The target was a DUF4926 domain-containing protein.

Target sequence: MNNPQLCDVIELLVDIAVSGLRVGDCLGQCAERNRGAIVEQHSDRAYEVEFTNETGETKALVVLSPEQFMVVWQSATEAWVPITERIAAMIRVLPEERQEEVLSFARSLYQAPV

Starting minibinder sequence: DDEERAVARLIIYAQKYVARRLKEKVREQRGGADRREIIAEIDRLERLLRSFYRSYGGNREFKNLFSLFFNEIKYLRRKLA

The predicted pose of the binder on its target:
Amino acid sequence: MNNPQLCDVIELLVDIAVSGLRVGDCLGQCAERNRGAIVEQHSDRAYEVEFTNETGETKALVVLSPEQFMVVWQSATEAWVPITERIAAMIRVLPEERQEEVLSFARSLYQAPV
Amino acid sequence: DDEERAVARLIIYAQKYVARRLKEKVREQRGGADRREIIAEIDRLERLLRSFYRSYGGNREFKNLFSLFFNEIKYLRRKLA
């Protein structure tokens, strides 16, 4: 599945200047706090996403471009996007220098026992 | 399990906006292909909600929400009949 769809769950890749939404708020510990559900598609470049708190109250309703998020759960398949595809999506938005750093790190994992 | 429940929570709670948008589309629809497209969207939504209902229908947190959403779907289909 290449395009985001209604009721997909997404995870932010950038900070959003709306109250309470920052990628770094949880320092990567609480990925679910940066996740929201697509509630409307305005175009191929504009997706409206709802972020909720733990009780289901709307924390924010934000229009995002495809570069600002990755899909982590797809409504069409009712399944998680495989971790390798999620990693690829994260890497795709990085500058080449950072992509090279990720590759170097990944190579080091082949040398370490699990 | 915790992560799967968190995803379910996001989607189930998002239905209030999805249903509101569908209600607006139903009110503004002009018949024909527009009507058929709205019906297809309702069908996809109901299929997804019934899938979650199989897993979470008895869950205390979501039980009343499912009832509300299925009633809303029924209302929307009646308006399109």
């Amino acid at each position: 599945m290449n395009n985001p769809q209604l009721c997909d769950v997404i995870e932010l890749l950038v900070d959003i200047a709306v109250s309470g939404l920052r990628v770094g708020d949880c320092l990567g510990q609480c990925a679910e706090r940066n996740r929201g559900a697509i509630v409307e598609q305005h175009s191929d470049r504009a997706y409206e996403v709802e972020f909720t708190n733990e009780t289901g109250e709307t924390k924010a309703l934000v229009v995002l471009s495809p570069e600002q998020f990755m899909v982590v759960w797809q409504s069409a398949t009712e399944a998680w996007v495989p971790i390798t595809e999620r990693i690829a999506a994260m890497i795709r938005v990085l500058p080449e220098e950072r992509q090279e750093e990720v590759l170097s790190f990944a190579r080091s994992l082949y040398q370490a026992p699990v | 399990d915790d992560e799967e429940r968190a995803v379910a929570r996001l989607i189930i709670y998002a239905q209030k906006y999805v249903a509101r948008r569908l209600k607006e589309k139903v009110r503004e629809q002009r018949g024909g292909a527009d009507r058929r497209e709205i019906i297809a969207e309702i069908d996809r939504l109901e299929r997804l909600l019934r899938s979650f209902y199989r897993s979470y229908g008895g869950n205390r947190e979501f039980k009343n929400l499912f009832s509300l959403f299925f009633n809303e779907i029924k209302y929307l289909r009646r308006k399109l009949a």

All structures and outcomes here were predicted by computer, and none was measured in an experiment.

The first mutant carried I11V, in helix 1 of the binder, where the isoleucine had rested against target V9 and W73. It outperformed the starting design in silico and became the current lead. The valine kept the W73 contact, while binder L10 took over target V9 and binder R21 lost its salt bridge to target E48. The shorter side chain may have let its neighbour settle into this hydrophobic patch.

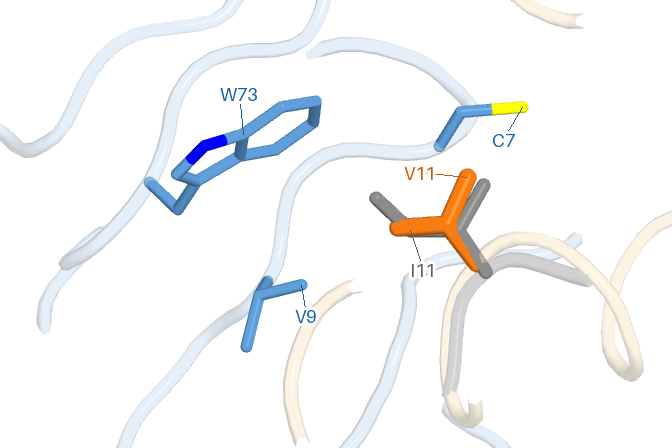
I11V beside target C7, V9 and W73, with the old side chain in gray, the new one in orange and target residues in blue. Each close-up shows one of several predicted models, with close polar atoms joined by dashes; the text counts only contacts that most of the models share.

Q15Y/Y17H/F52Q spanned helices 1 and 2. Binder Q15 had grazed target C7, Y17 had lain against target V39, E50 and L61 with a hydrogen bond to T58, and F52 had leaned on target W73. Predicted affinity was essentially unchanged, and the current lead stayed. Y15 still only brushed C7, H17 kept the tyrosine's contacts and added a hydrogen bond to E50, and Q52 traded W73 for a hydrogen bond to target E78. Polar gains may have offset the lost aromatic packing.

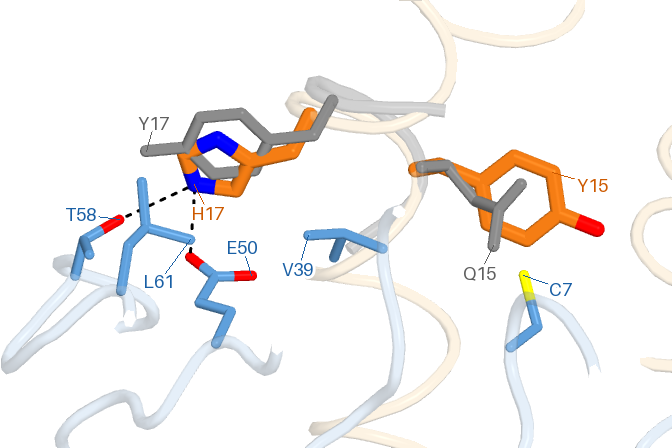
Y17H and Q15Y with target C7, V39, E50, T58 and L61.

K16D/F52M replaced a helix 1 lysine that paired with target E50 and the helix 2 phenylalanine on target W73. The mutant ranked far worse than the current lead and could not be placed reliably on the target. An aspartate near E50 would turn attraction into repulsion, a plausible cause, although the loss of the ring at binder position 52 could have contributed.

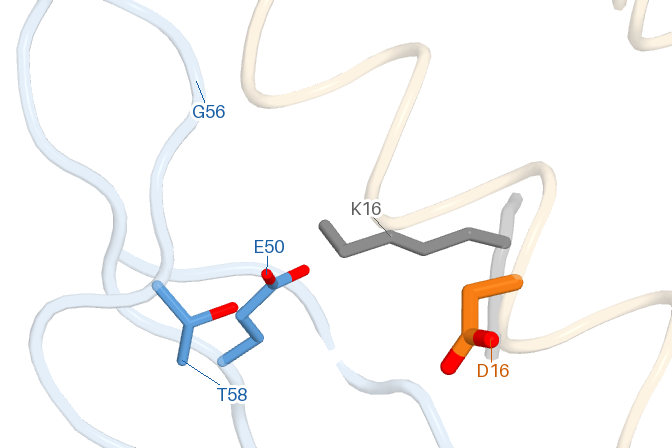
K16D, laid onto the earlier design's pose, near target E50, G56 and T58.

In K16N/L48H, the same lysine changed along with a helix 2 leucine that sat against target C7 and E78. This pair was predicted to bind worse and was dropped. N16 had no lasting contact, and H48 only skimmed target L6 and S75. Among other shifts, binder Y17 lost its hydrogen bond to target T58. Either the missing salt bridge or the poorer packing of a polar histidine could have been responsible.

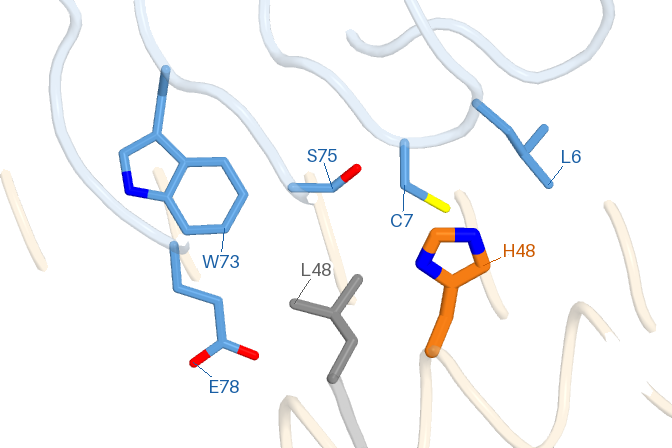
L48H among target L6, C7, W73, S75 and E78.

The next mutant, E3R/L10E, altered helix 1. Binder E3 had formed a salt bridge with target R35 and touched W80, while L10 had covered target V9, R35 and G36. It underperformed the current lead in silico by a wide margin. R3 still reached W80 but lost the salt bridge and lay near the positive target R86, and E10 made only glancing contacts, including with target E50. Both like-charge repulsion and lost hydrophobic packing probably played a part.

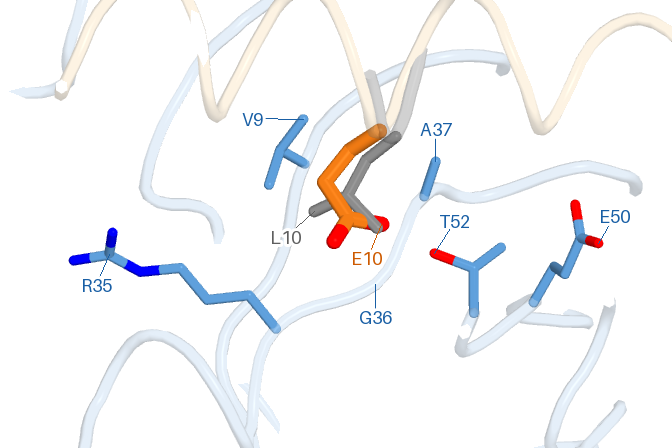
L10E with target V9, R35, G36, A37, E50 and T52.

V7S/V11I/E61L changed the binder valine lying on target W73 and W80, restored the original isoleucine next to W73, and replaced a loop glutamate that grazed target E54. Predicted affinity was far lower, and no dependable pose emerged. Isoleucine had already ranked below valine at position 11, and a small polar serine would likely cover the tryptophans poorly, but the edits' separate effects were unknown.

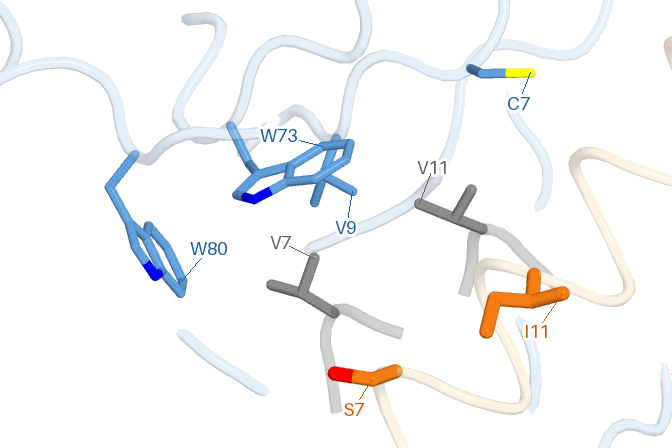
V7S and V11I, laid onto the earlier design's pose, with target C7, V9, W73 and W80.

L10P/R47S exchanged the binder leucine on target V9, R35 and G36, plus a helix 2 arginine with no consistent partner. By the score, it was far inferior to the current lead. P10 scarcely reached target V9 and A37, and S47 remained unengaged. Binder E3, K16 and Y17 lost their polar links to target R35, E50 and T58, respectively. Proline cannot donate a backbone hydrogen bond, so distortion of helix 1 could explain losses spread so widely.

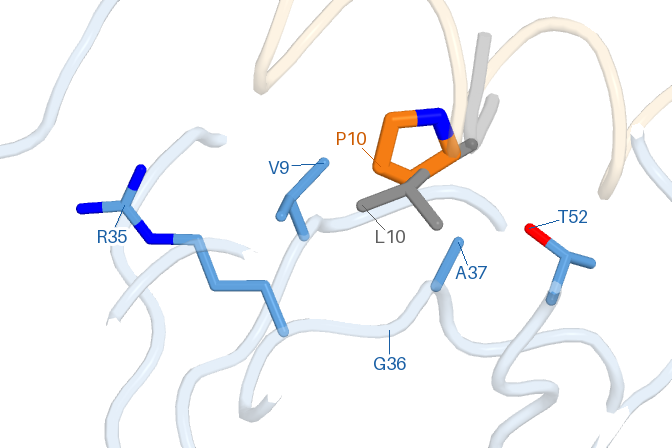
L10P facing target V9, R35, G36, A37 and T52.

Y13N was a single edit in helix 1, where the tyrosine lay across target loop residues T55 and G56. It ranked about level with the current lead and was not kept. N13 touched target T52 and G56. Elsewhere, the salt bridge from binder K16 to target E50 disappeared, while binder R21 regained target E48 and helix 2 picked up contacts with target L6 and E78. The gains and losses may have balanced.

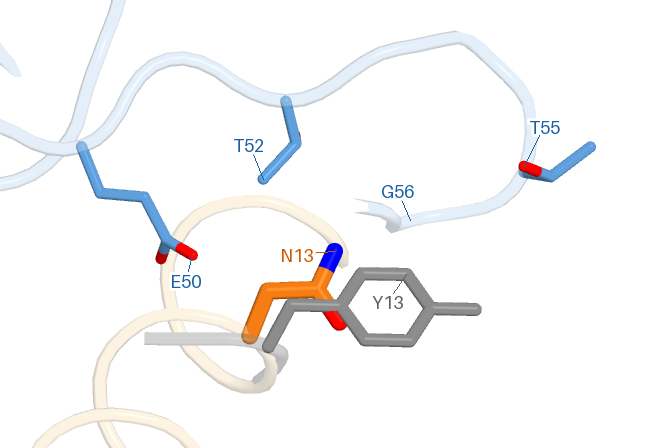
Y13N with target E50, T52, T55 and G56.

K16N was then tried alone, replacing the binder's salt-bridge partner for target E50. Predicted binding hardly moved, so the current lead stood. N16 made no stable contact, but binder Y13 gained a hydrogen bond to the backbone of target E54, and binder R21 paired with target E48. The lysine's salt bridge therefore seemed dispensable, which pointed to L48H as the likelier liability in K16N/L48H.

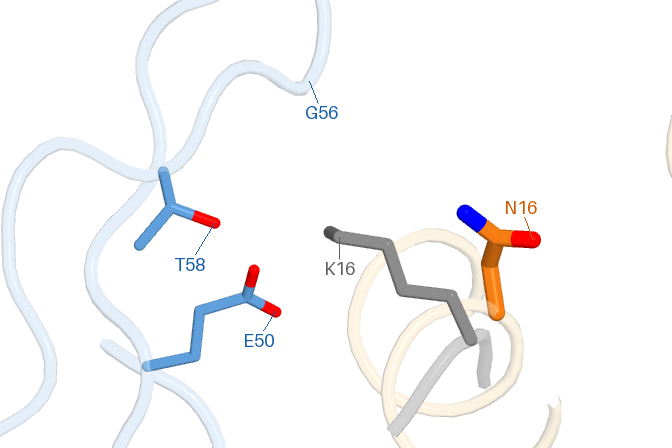
K16N near target E50, G56 and T58.

V7M/Y17D involved two sites along helix 1. The valine had contacted target W73 and W80, and the tyrosine had contacted target V39, E50, L61 and T58. The mutant was predicted to bind better and became the current lead. M7 lay on both tryptophans, and binder E4 now packed against W80 and hydrogen-bonded to it. D17 kept V39 and E50, despite sharing the latter's charge. Binder K16 lost its salt bridge, while R21 gained one with target E48. Flexible methionine often suits aromatic surfaces and may have outweighed the repulsion, but neither edit was tested alone.

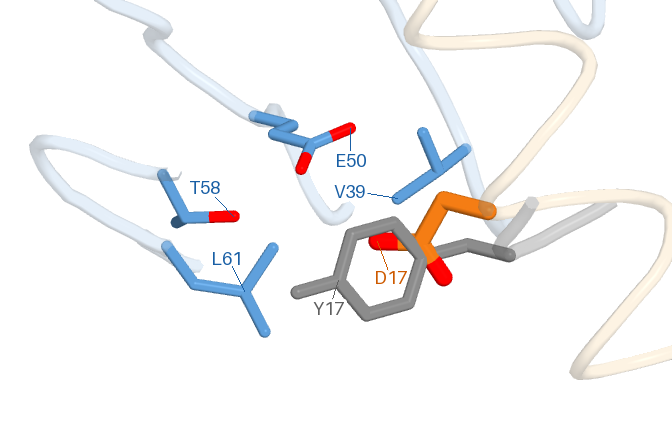
Y17D beside target V39, E50, T58 and L61.

Further along helix 1 came V18Y/R21V. Both old residues had touched target V39, and the arginine had also formed salt bridges with target E40 and E48. This mutant ranked far below the current lead. Y18 spread over target L6, C7 and V39, while V21 touched E40 with no charge to pair, and binder E4 let go of target W80. Losing the salt bridges to this acidic patch was a likely cost, and the bulky tyrosine may also have shifted the helix.

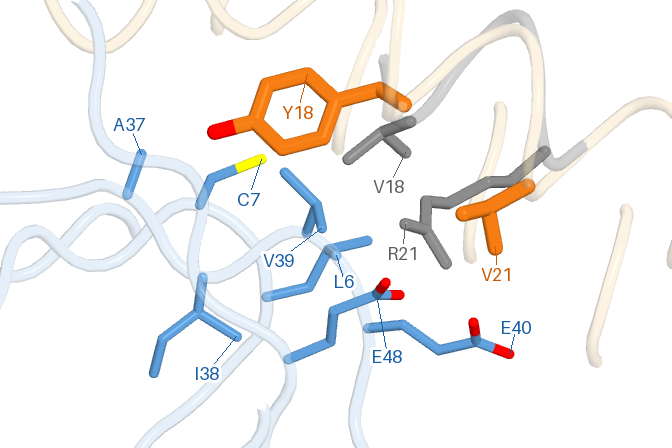
V18Y and R21V with target L6, C7, V39, E40 and E48.

E3T/K25E/S51K replaced a set of polar binder residues. E3 had engaged target R35 and W80, K25 had paired with target E40, and S51 in helix 2 had hydrogen-bonded to target E78. The combination underperformed heavily in silico and gave no trustworthy pose. Removing the charge that faced R35 and placing an acid beside E40 would both be expected to hurt, though no single edit could be blamed.

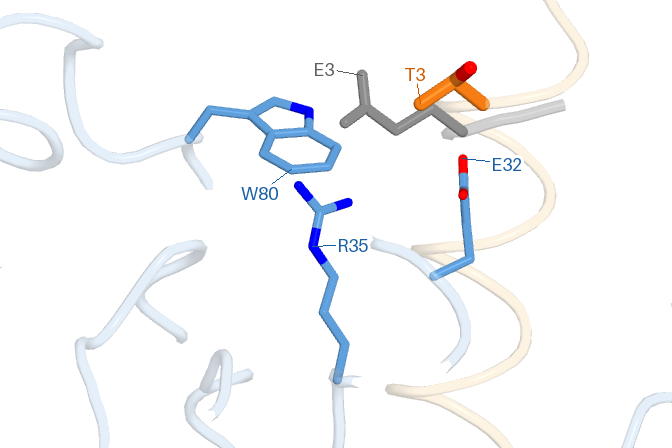
E3T near target E32, R35 and W80.

Y13W/A14L/F52W enlarged three binder side chains. Y13 had rested on target T55 and G56, A14 had lightly touched target A37, V39 and E50, and F52 had met target W73. Predicted affinity fell far below that of the current lead, and the binder's placement became uncertain. Crowding was a reasonable guess, since an alanine facing the target's strands may leave little room for leucine, and either tryptophan could have added to it.

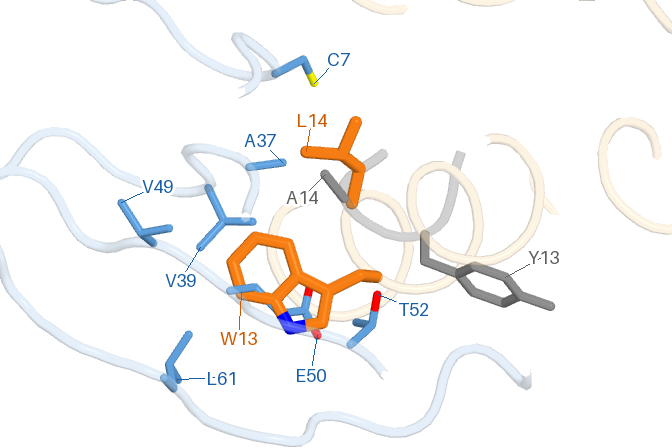
Y13W and A14L, laid onto the earlier design's pose, with target A37, V39, E50, T52 and L61.

Y13N returned, now alongside M7 and D17, again replacing the tyrosine on target T55 and G56. It was predicted to bind far worse than the current lead. N13 touched target T52 and G56 as before. Binder R9 and L48 lost their packing on target E54 and E78, respectively, although binder S55 gained a hydrogen bond to E78. These shifts did not readily explain so large a drop. An edit that had once been neutral was now costly, perhaps because Y13 mattered more once the nearby Y17 was gone.

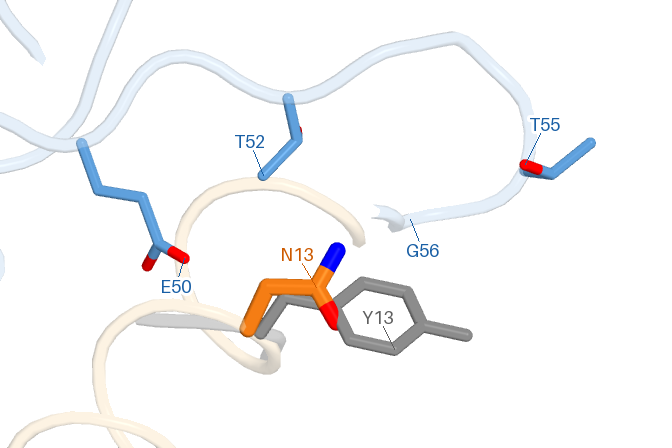
Y13N shown against target E50, T52, T55 and G56.

L48F put an aromatic ring in helix 2, where leucine had fitted against target C7, S75 and E78. The mutant was inferior by the score and was set aside. F48 kept C7 and S75 but exchanged E78 for target W73, while helix 1 lost contacts with target W80, E54 and V39. Together with the earlier histidine, this suggested that the site suited leucine's shape better than a flat ring.

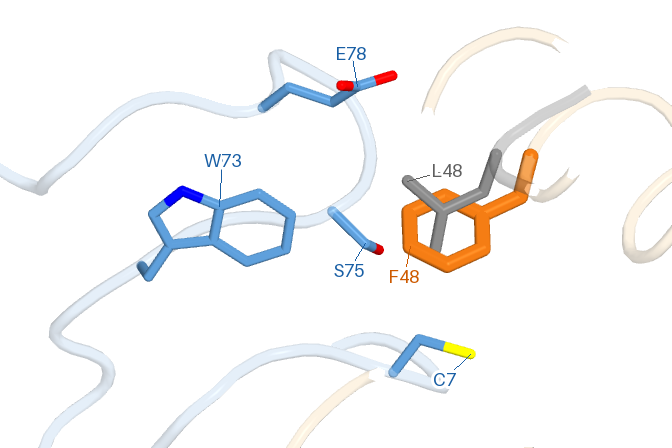
L48F among target C7, W73, S75 and E78.

Q15M/E41D/S55R changed the helix 1 glutamine that grazed target C7, a helix 2 glutamate resting on target L6, and a helix 2 serine without a regular partner. It ranked better, and all three edits passed into the current lead. M15 still only brushed C7, D41 made slight contact with L6, and R55 found no steady partner. The contacts did not explain the gain, though methionine and arginine both favor helices and might have steadied the binder.

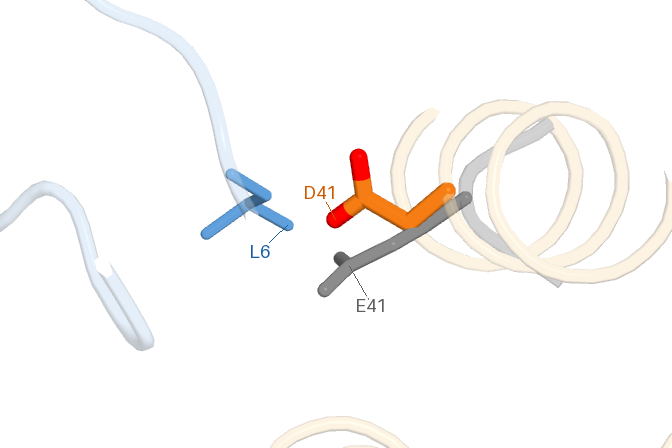
E41D beside target L6.

E4F/D17L replaced two acids in helix 1. Binder E4 had hydrogen-bonded to target W80, and D17 had sat against target V39 and E50. Predicted affinity was lower, so the current lead was retained. F4 hardly reached W80, L17 added target L61 to its contacts, and binder R21 slipped off target V39. The lost hydrogen bond may have cost more than was gained by easing the repulsion at E50, but the edits were not separated.

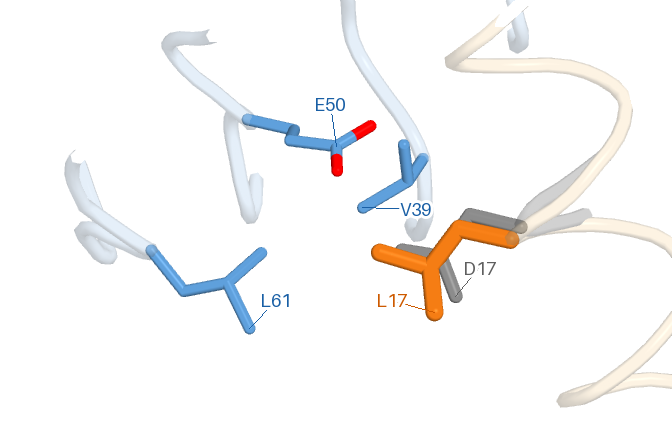
D17L with target V39, E50 and L61.

R55L swapped out the helix 2 arginine, which had no persistent target contact. The mutant performed on a par with the current lead in silico and was not adopted. Leucine was just as unengaged, suggesting that the earlier gain had not depended on a positive charge at binder position 55.

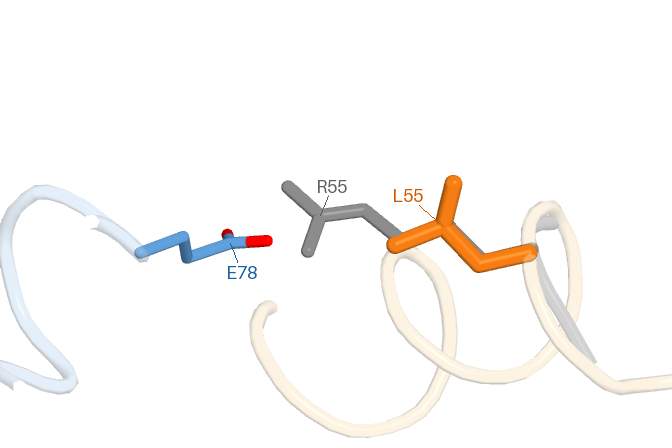
R55L near target E78.

The best design overall carried V7M/I11V/Q15M/Y17D/E41D/S55R. It ranked far better than the starting design, and its interface was predicted with confidence.

Final sequence: DDEERAMARLVIYAMKDVARRLKEKVREQRGGADRREIIADIDRLERLLRSFYRRYGGNREFKNLFSLFFNEIKYLRRKLA

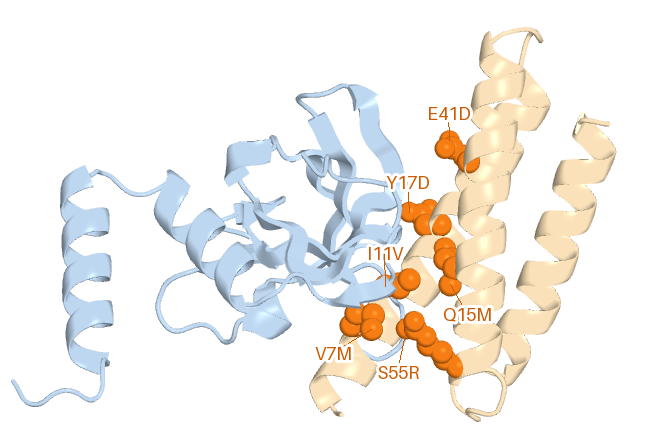
The final complex, with the target in pale blue, the binder in pale orange and side chains that differ from the start as orange spheres.

For this target, the predictions favored a hydrophobic binder face, with M7, V11 and F52 on target W73, M7 also on W80, and L10 over target V9, R35 and G36. Valine was preferred to isoleucine at binder position 11, and leucine to phenylalanine at position 48, beside target C7. Binder Y13 on the target's T55 and G56 loop became important once M7 and D17 were present.

Around that face, the predictions favored complementary polar groups: binder E3 against target R35, binder R21 and K25 against the target's acidic E40 and E48 patch, and hydrogen bonds from binder E4 and S51 to target W80 and E78, respectively. Most of this evidence came from combined edits. Binder position 16 tolerated asparagine, and position 55 accepted either arginine or leucine. The changes to avoid, again judging from combined edits, were charge reversals at binder positions 3, 16 and 25, serine at 7, proline or an acid at 10, loss of the arginine at 21, and extra bulk at 14 and 18.